The starting design is a 114-residue nanobody (VHH) modelled against a SAM domain-containing protein from Strongyloididae. The target sequence may represent a single domain of that protein.

Target sequence: MSRPYKINFHRPMCFWNANEVEAWLKIKKPKLALRYSGIFINNYVTGRVLVDLTEADLAEIGVNNHEERQELLVEIKKGRLTSDLDEMMKLKDI

Starting design: QVQLVETGGGLVQPGGSLRLSCTASGFSFSSPTMTWYRQAPGKQRELVAVIFGGGRLTNYTDSVRGRFTISRDNTKNMVYLQMNSLKPEDTAVYYCNVRHSTSWGQGTQVTVSS

Structure prediction before any mutation:
Amino acid sequence: MSRPYKINFHRPMCFWNANEVEAWLKIKKPKLALRYSGIFINNYVTGRVLVDLTEADLAEIGVNNHEERQELLVEIKKGRLTSDLDEMMKLKDI
Amino acid sequence: QVQLVETGGGLVQPGGSLRLSCTASGFSFSSPTMTWYRQAPGKQRELVAVIFGGGRLTNYTDSVRGRFTISRDNTKNMVYLQMNSLKPEDTAVYYCNVRHSTSWGQGTQVTVSS
Repeated sequence: MSRPYKINFHRPMCFWNANEVEAWLKIKKPKLALRYSGIFINNYVTGRVLVDLTEADLAEIGVNNHEERQELLVEIKKGRLTSDLDEMMKLKDI
Repeated sequence: QVQLVETGGGLVQPGGSLRLSCTASGFSFSSPTMTWYRQAPGKQRELVAVIFGGGRLTNYTDSVRGRFTISRDNTKNMVYLQMNSLKPEDTAVYYCNVRHSTSWGQGTQVTVSS
């Protein structure tokens, strides 16, 4: 039987599909996920989109609270930094 | 109240190009996120491309990435889908929509055939 969708945090964030983005948001910011995961799915926010989101983009799709937009942007930046560090570690092992 | 009119479809050979247009009206304001969907005979309607209101941020389903380009002209309330390198599997009725709207236009038929 199929399993619940599983995040691969070892993949760079920009390659995540929309379900992986939703799962990440539920893990990192569960209260924001309750409010906004539907908006993310409905606007097809995959990892490619996620890493390029601006505060203006978040407001456009319906994240109307400045502090929540900043929380989301901080988490996105942290996820990009984690992905970049993992890639650097792989290159170091070559 | 929301009205969506798709144009630009047609019959084209594999490898060809078409440009679809969507005129949207009946919303009172800002440039909402717009999408293109398609529905092939006997299949579910599927998302093709999305463009955010500012026109900068876009996304595509994997099967069209690199071949299709979504764009918009907010001064004319138009959204476009440039379709290059068309394949028979792109044959479908194409629809535009405002995200979350339940209103649909009649769509425009794209047929890719030898």

Residues are numbered sequentially along each chain, not by an antibody scheme, and all mutations are in the binder. Every structure here is a prediction, and every binding outcome is inferred from those structures rather than measured.

The nanobody sits on the target mainly through CDR2. Its Phe52 and Leu57 lie against target Val49 and Asp57, with Phe52 also reaching target Ile61. Binder Arg56 forms a salt bridge with target Asp57, the Gly53 backbone hydrogen bonds to target Glu60, and Asn59 engages target Tyr44, Thr46 and Val49. Framework Leu47 rests on target Tyr44, while Arg99 and His100 of CDR3 meet the target around Asn42. Each trial modifies the incumbent, the best design so far, and is compared with it.

## Trial 1: Position 99

The first mutation is Arg99 to Lys in CDR3. The arginine hydrogen bonds to the backbone of target Ile41 and Asn42 and lies against Asn42 and Asn43. Predicted binding is essentially unchanged, and the starting design remains the incumbent. The lysine bonds instead to the backbone of target Glu60 and Ile61, apparently trading one set of polar contacts for another of similar value.

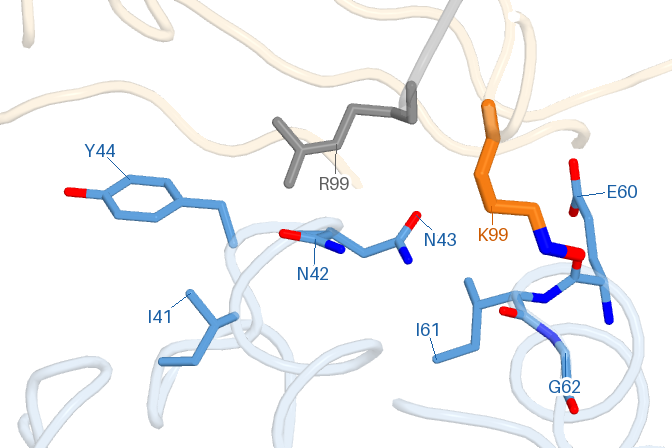
Arg99 to Lys, with the old side chain in gray, the new in orange, and target residues including Asn42, Asn43, Glu60 and Ile61 in blue. Only one of the repeated predictions is pictured each time, with dashes for its possible hydrogen bonds; the text follows the consensus of the predictions, so the two can differ.

## Trial 2: Positions 31, 57 and 59

This trial combines Ser31 to Tyr in CDR1 with Leu57 to His and Asn59 to Ser in CDR2. Ser31 only grazes target Glu60, Leu57 contacts target Val49 and Asp57, and Asn59 hydrogen bonds to target Thr46 and the Tyr44 backbone. The variant is expected to be a much weaker binder and is discarded. It cannot be placed reliably on the target. Lost nonpolar packing and hydrogen bonds are plausible causes, but no single mutation can be blamed.

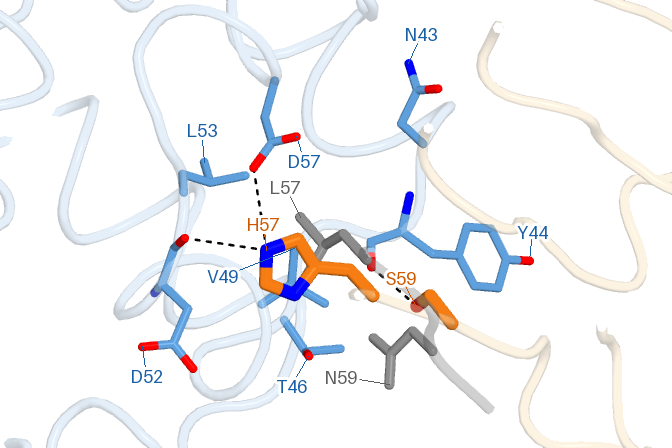
Leu57 to His and Asn59 to Ser, near target Tyr44, Thr46, Val49 and Asp57.

## Trial 3: Position 53

Gly53 to Ala adds a methyl group to a CDR2 residue whose backbone hydrogen bonds to target Glu60. Predicted binding stays about the same, so glycine is retained. The alanine preserves the bond and also leans on the glutamate, a contact that seems to bring no net benefit in this setting.

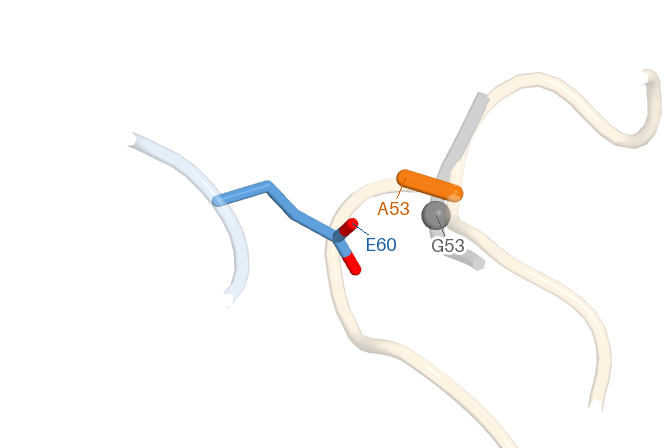
Gly53 to Ala, beside target Glu60.

## Trial 4: Positions 52, 54 and 57

CDR2 receives Phe52 to Ile, Gly54 to Asn and Leu57 to Ile. Between them, Phe52 and Leu57 cover target Val49, Asp57 and Ile61, while Gly54 makes marginal contact with target Glu60. The combination is predicted to weaken binding and is not kept. Without a dependable model of the complex, the effects of the three mutations cannot be separated.

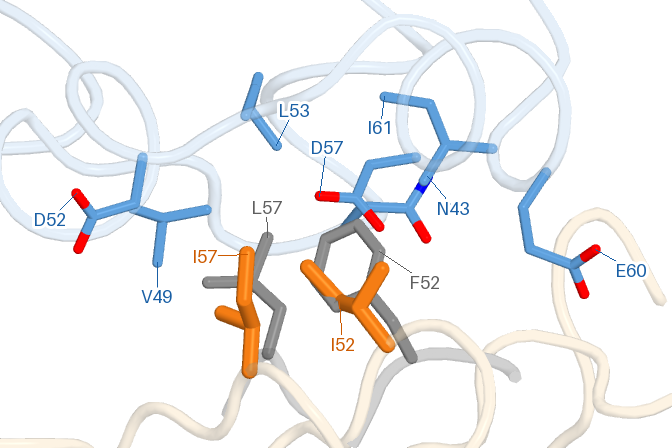
Phe52 to Ile and Leu57 to Ile, with target Val49, Leu53, Asp57 and Ile61.

## Trial 5: Position 99

Arg99 to Val puts a short, nonpolar side chain in place of the long, charged one that contacts target Ile41, Asn42 and Asn43. The mutation is predicted to strengthen binding, and the variant becomes the incumbent.

Val99 rests on target Tyr44. That tyrosine also gains packing from binder Thr35 and a hydrogen bond from binder Tyr37, although it loses its contacts with binder Asn59. In CDR1, Thr33 now hydrogen bonds to target Asn43. Removing the arginine probably lets this face of the nanobody settle against the target, outweighing the bonds given up.

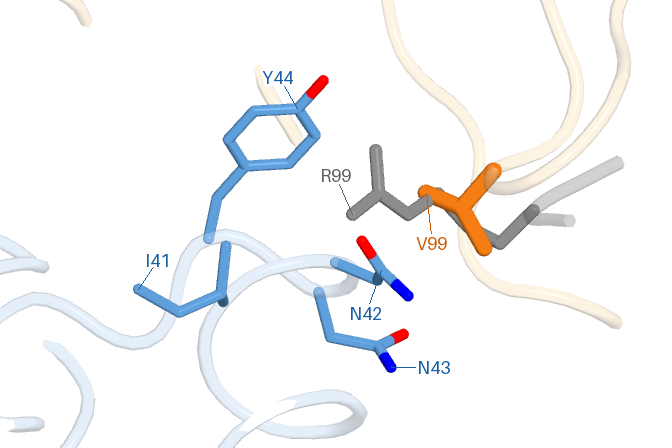
Arg99 to Val, with target Ile41, Asn42, Asn43 and Tyr44.

## Trial 6: Positions 52, 53 and 56

The mutations are Phe52 to Leu, Gly53 to Leu and Arg56 to Lys, all in CDR2. In the incumbent, Phe52 contacts target Val49 and Ile61, and Gly53 just brushes target Glu60. Arg56 pairs with target Asp57 and bonds to the backbone of target Asp52. Predicted binding is much weaker, and the incumbent stands. No clear binding mode emerges. Loss of the ring, crowding at the former glycine and lysine's more limited hydrogen bonding could each contribute.

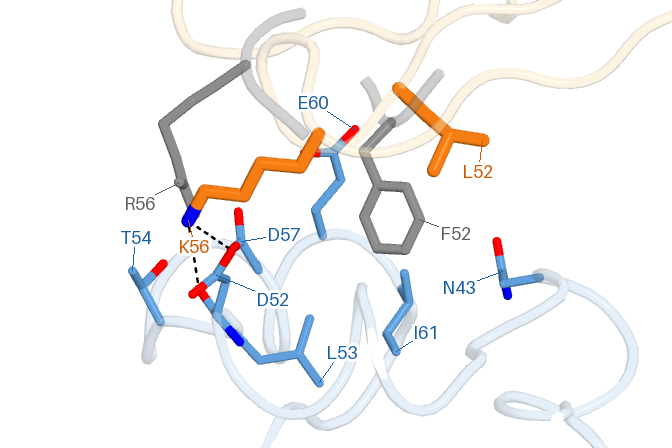
Phe52 to Leu and Arg56 to Lys, near target Asp52, Asp57 and Ile61.

## Trial 7: Position 53

Gly53 to Ala is now tested alongside Val99, in a design where the glycine has only a glancing contact with target Glu60. This variant is expected to be a weaker binder and is dropped. Its position on the target is uncertain, so contacts do not explain the result. The contrast with trial 3 suggests that tolerance for the methyl group depends on the rest of the interface.

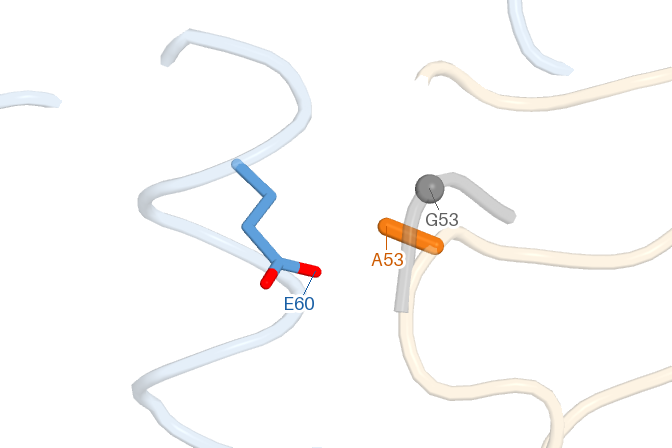
Gly53 to Ala, shown with target Glu60.

## Trial 8: Position 50

Val50 to Leu lengthens a CDR2 side chain that lies against target Tyr44. The mutation is predicted to weaken binding, so valine stays. The leucine still meets the tyrosine, and binder Leu57 gains contact with target Leu53, but binder Thr35 and Val99 both lose contact with target Tyr44. The extra bulk may push the ring away from these partners.

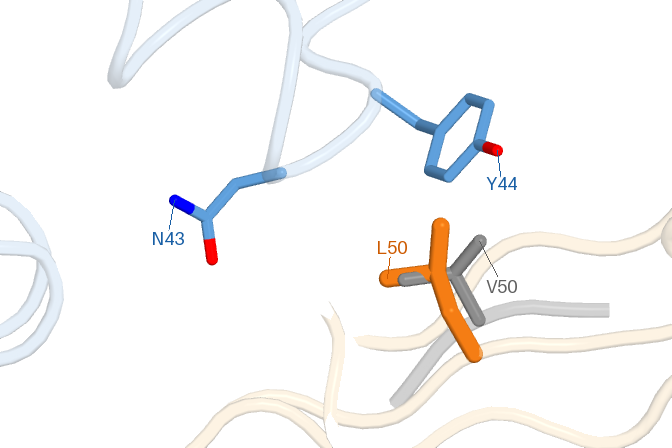
Val50 to Leu, beside target Asn43 and Tyr44.

## Trial 9: Positions 31, 50 and 54

Ser31 to Lys is combined with Val50 to Met and Gly54 to His. Ser31 has no consistent partner, Val50 touches target Tyr44, and the Gly54 backbone hydrogen bonds to target Glu60. Predicted binding is far weaker, and none of the mutations is kept. The complex cannot be modelled with confidence. All three side chains grow, so crowding near target Tyr44 or Glu60 is one possible explanation.

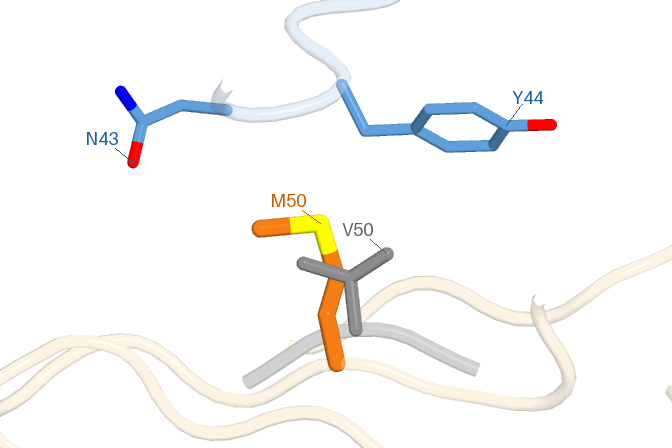
Val50 to Met, beside target Asn43 and Tyr44.

## Trial 10: Position 59

Asn59 to Tyr replaces a CDR2 amide that hydrogen bonds to target Thr46 and rests on target Val49. The result is expected to be a much weaker binder, leaving the incumbent in place. No reliable contacts can be assigned. The large ring probably cannot reproduce the short-range hydrogen bond or fit the space that asparagine occupies.

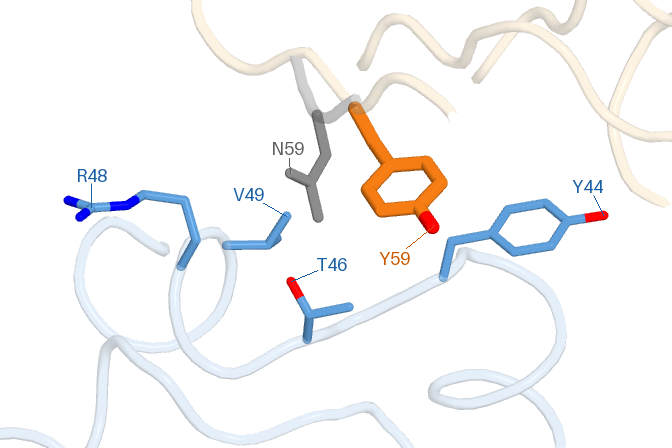
Asn59 to Tyr, with target Tyr44, Thr46, Arg48 and Val49.

## Trial 11: Position 52

Phe52 to Trp enlarges the aromatic ring that sits on target Val49 and Ile61. Predicted binding is weaker, and phenylalanine is retained. The tryptophan hydrogen bonds to the backbone of target Asn43 and spreads over target Asn43, Val45, Val49, Leu53, Asp57 and Ile61. However, binder Leu57 loses target Val49, and binder Val99 shifts from target Tyr44 to Asn42. The larger ring may gain its contacts at the expense of the overall fit.

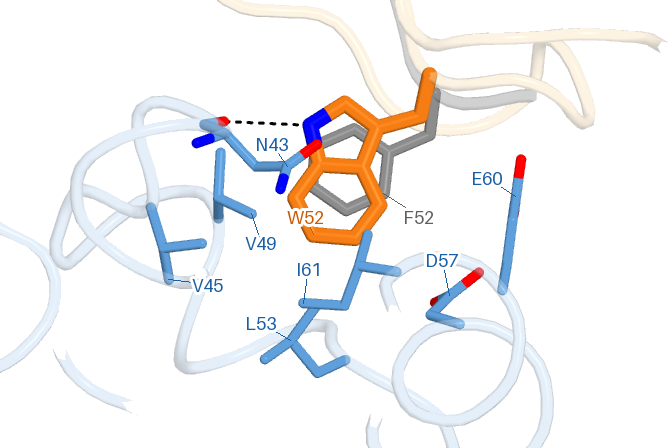
Phe52 to Trp, among target Asn43, Val45, Val49, Leu53 and Ile61.

## Trial 12: Positions 52, 57 and 99

This trial introduces Phe52 to Leu, Leu57 to Gly and Val99 to Pro. Phe52 touches target Val49 and Ile61, Leu57 touches target Val49 and Asp57, and Val99 touches target Tyr44. Together the mutations are predicted to weaken binding greatly, and they are rejected. The bound arrangement is unresolved. CDR2 loses considerable nonpolar surface and proline may distort CDR3, though their separate costs are unknown.

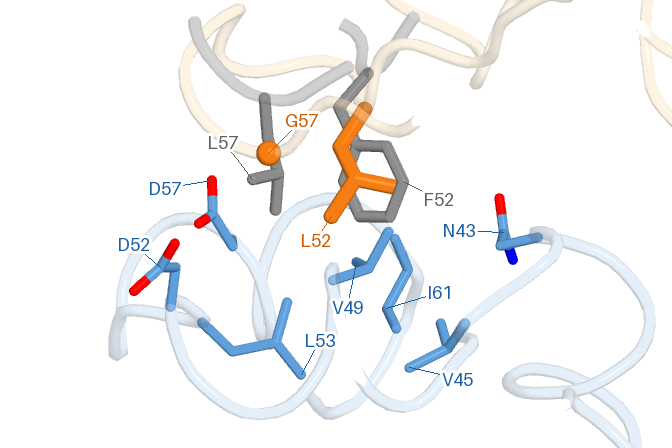
Phe52 to Leu and Leu57 to Gly, near target Val49, Leu53, Asp57 and Ile61.

## Trial 13: Position 57

Leu57 to Asn substitutes a polar side chain of similar size where leucine meets target Val49 and Asp57. Predicted binding is much weaker, so the incumbent is unchanged. No convincing placement on the target is found. Because the size changes little, the likely problem is polarity: an amide is costly to bury against a valine, which offers it no side-chain hydrogen bond.

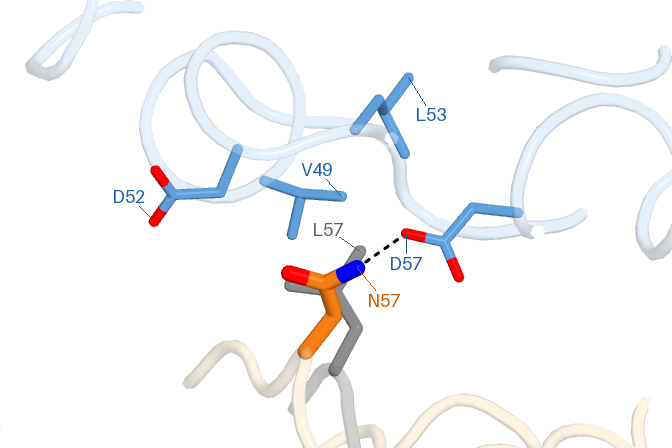
Leu57 to Asn, with target Val49, Asp52, Leu53 and Asp57.

## Trial 14: Position 57

Leu57 to Ile moves the branch point of the side chain lying on target Val49 and Asp57. The variant is expected to be a much stronger binder and becomes the incumbent.

Ile57 keeps both contacts and adds target Asp52 and Leu53. Binder Phe52 leaves target Val49 and gains target Asn43 and Leu53, while binder Val99 moves from target Tyr44 to Asn42. Branching nearer the backbone appears to let Ile57 and Phe52 fit more closely around target Leu53. The same mutation was part of trial 4, where its companions presumably masked the benefit.

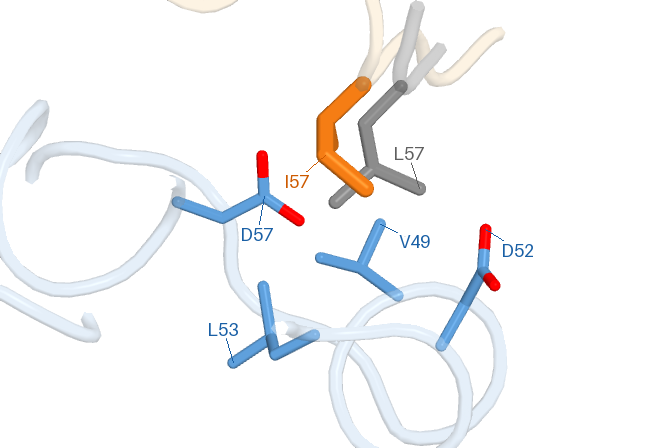
Leu57 to Ile, with target Val49, Asp52, Leu53 and Asp57.

## Trial 15: Position 54

Gly54 to Ser adds a small polar side chain where the CDR2 backbone hydrogen bonds to target Glu60. There is no appreciable change in predicted binding, and the mutation is not adopted. Serine keeps the backbone bond and adds one from its hydroxyl to the same glutamate. The gain may be offset by the cost of stripping water from both groups.

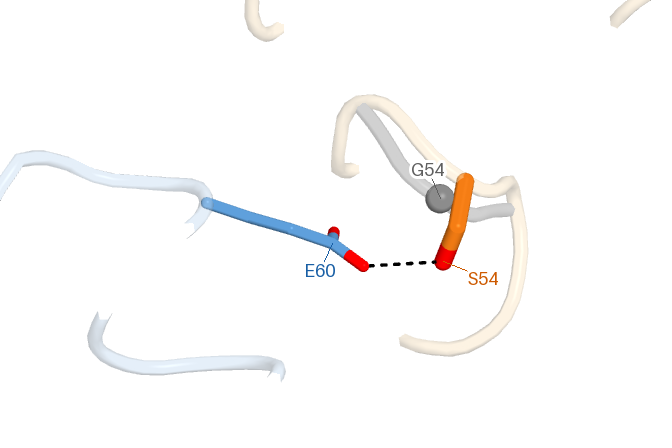
Gly54 to Ser, beside target Glu60.

## Trial 16: Position 52

Phe52 to His places a smaller, more polar ring where phenylalanine now contacts target Asn43, Leu53, Asp57 and Ile61. The mutation is predicted to weaken binding sharply and is discarded. The model gives no trustworthy contacts, but histidine is probably a poor match for the nonpolar surface of target Leu53 and Ile61.

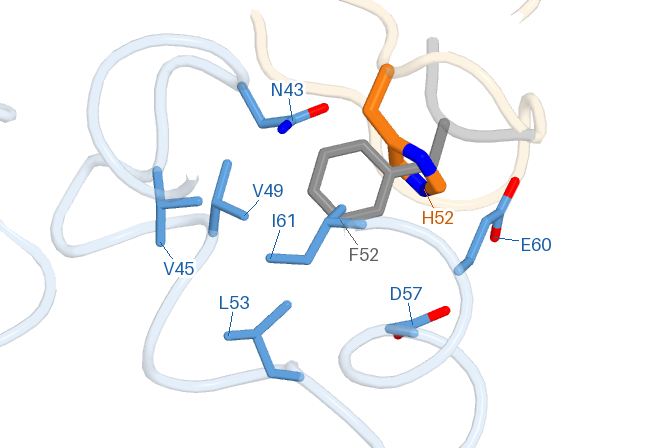
Phe52 to His, among target Asn43, Leu53, Asp57 and Ile61.

## Trial 17: Position 52

Phe52 to Tyr adds a hydroxyl to the ring lying among target Asn43, Leu53, Asp57 and Ile61. Predicted binding is weaker, and the incumbent holds. Tyrosine bonds to the backbone of target Asn43 and gains target Val49, but neither it nor binder Ile57 now touches target Leu53. Target Tyr44 also loses its bond to binder Tyr37 while gaining contact with binder Asn59. Satisfying the hydroxyl may pull the ring out of its preferred position.

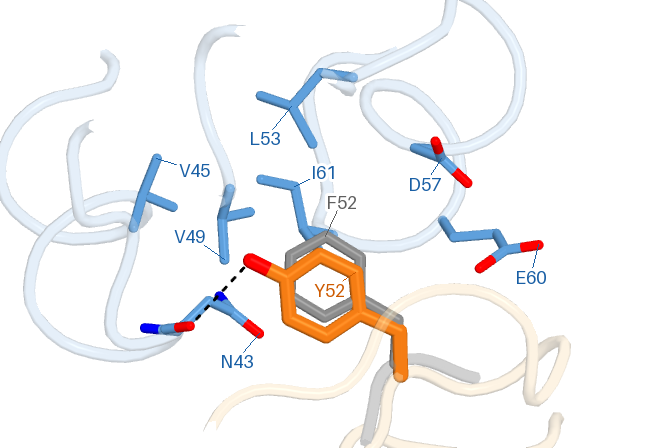
Phe52 to Tyr, among target Asn43, Val49, Leu53 and Ile61.

## Trial 18: Position 52

Phe52 to Trp is repeated with Ile57 present, replacing the ring that touches target Asn43, Leu53, Asp57 and Ile61. The variant is again expected to be a weaker binder and is set aside. Tryptophan keeps those partners, adds target Val45, Val49 and Glu60, and bonds to the target Asn43 backbone. The binder's Gly53 backbone also gains a bond to target Glu60. These contacts do not explain the outcome, although strain from the larger ring is possible.

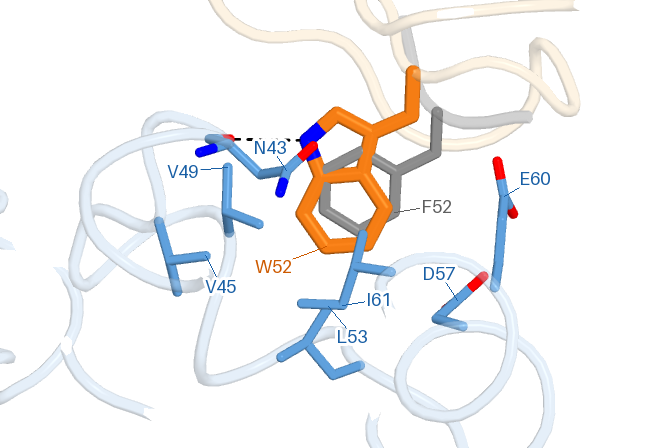
Phe52 to Trp, among target Asn43, Val45, Val49, Leu53, Glu60 and Ile61.

## Trial 19: Positions 53, 54 and 100

Gly53 to Ala and Gly54 to Ser in CDR2 are combined with His100 to Asn in CDR3. Gly53 scarcely reaches target Glu60, the Gly54 backbone bonds to that glutamate, and His100 both hydrogen bonds to and rests on target Asn42. The combination is predicted to strengthen binding, and all three mutations are carried forward.

Ala53 lies against target Glu60, Ser54 bonds to it through both backbone and side chain, and Asn100 preserves the contacts with target Asn42. Target Tyr44 gains packing from binder Asn59 and loses its bond to binder Tyr37. Replacing adjacent glycines may steady the loop around the glutamate. However, neither replacement helped alone in earlier designs, and His100 to Asn is never isolated, so the gain can be assigned only to the set.

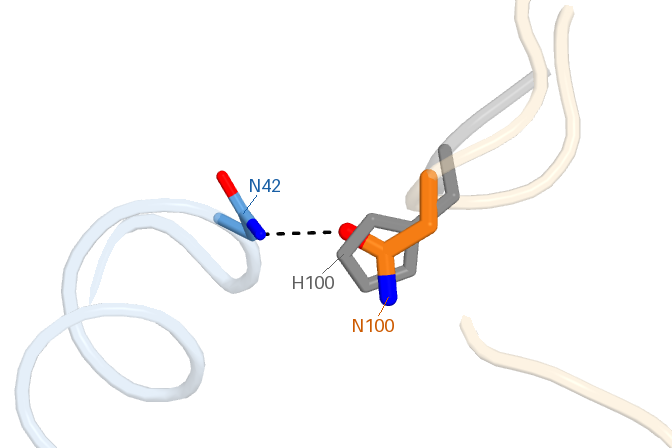
His100 to Asn, beside target Asn42.

## The final design and the target's preferences

The design from trial 19 is the best overall and is expected to be a much stronger binder than the starting nanobody. It carries Gly53 to Ala, Gly54 to Ser, Leu57 to Ile, Arg99 to Val and His100 to Asn, and its interface is predicted with confidence.

Final design: QVQLVETGGGLVQPGGSLRLSCTASGFSFSSPTMTWYRQAPGKQRELVAVIFASGRITNYTDSVRGRFTISRDNTKNMVYLQMNSLKPEDTAVYYCNVVNSTSWGQGTQVTVSS

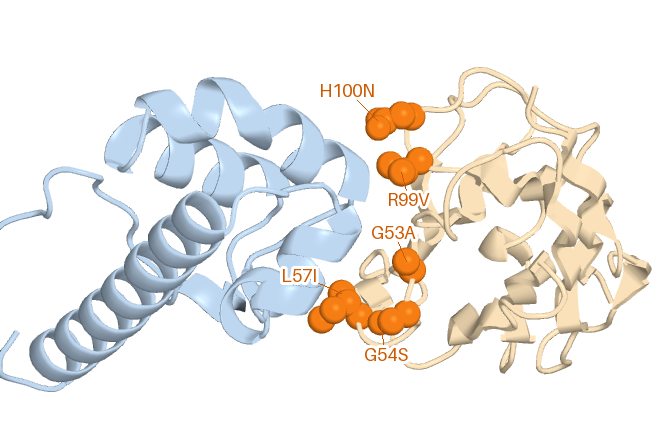
The whole final complex, with the target in pale blue, the binder in pale orange, and side chains that differ from the start as orange spheres.

The predictions favor a closely fitted nonpolar core in CDR2, with Phe52 and Ile57 covering target Val49, Leu53, Asp57 and Ile61. Phenylalanine is preferred to histidine, tyrosine and tryptophan at binder position 52, even when the alternative makes more contacts. At binder position 57, shape and hydrophobicity both appear to matter, with isoleucine well ahead of leucine and asparagine well behind it.

Around this core, the favored design meets the target's acidic residues with complementary groups. Binder Arg56 forms salt bridges with target Asp52 and Asp57, and the small Ala53 and Ser54 engage target Glu60, though their benefit is seen only together with Asn100. On the other side, compact residues are preferred: Val50 alongside Leu47 on target Tyr44, Asn59 bonding to target Thr46 and the Tyr44 backbone, and Val99 in place of a long, basic side chain near target Asn42. Binder Thr33 and Asn100 supply hydrogen bonds to target Asn43 and Asn42, respectively.

The predictions argue against polar replacements at binder positions 52 and 57, and against extra bulk at positions 50, 52 and 59. They favor side chains that fit this surface closely over those that simply touch more of it.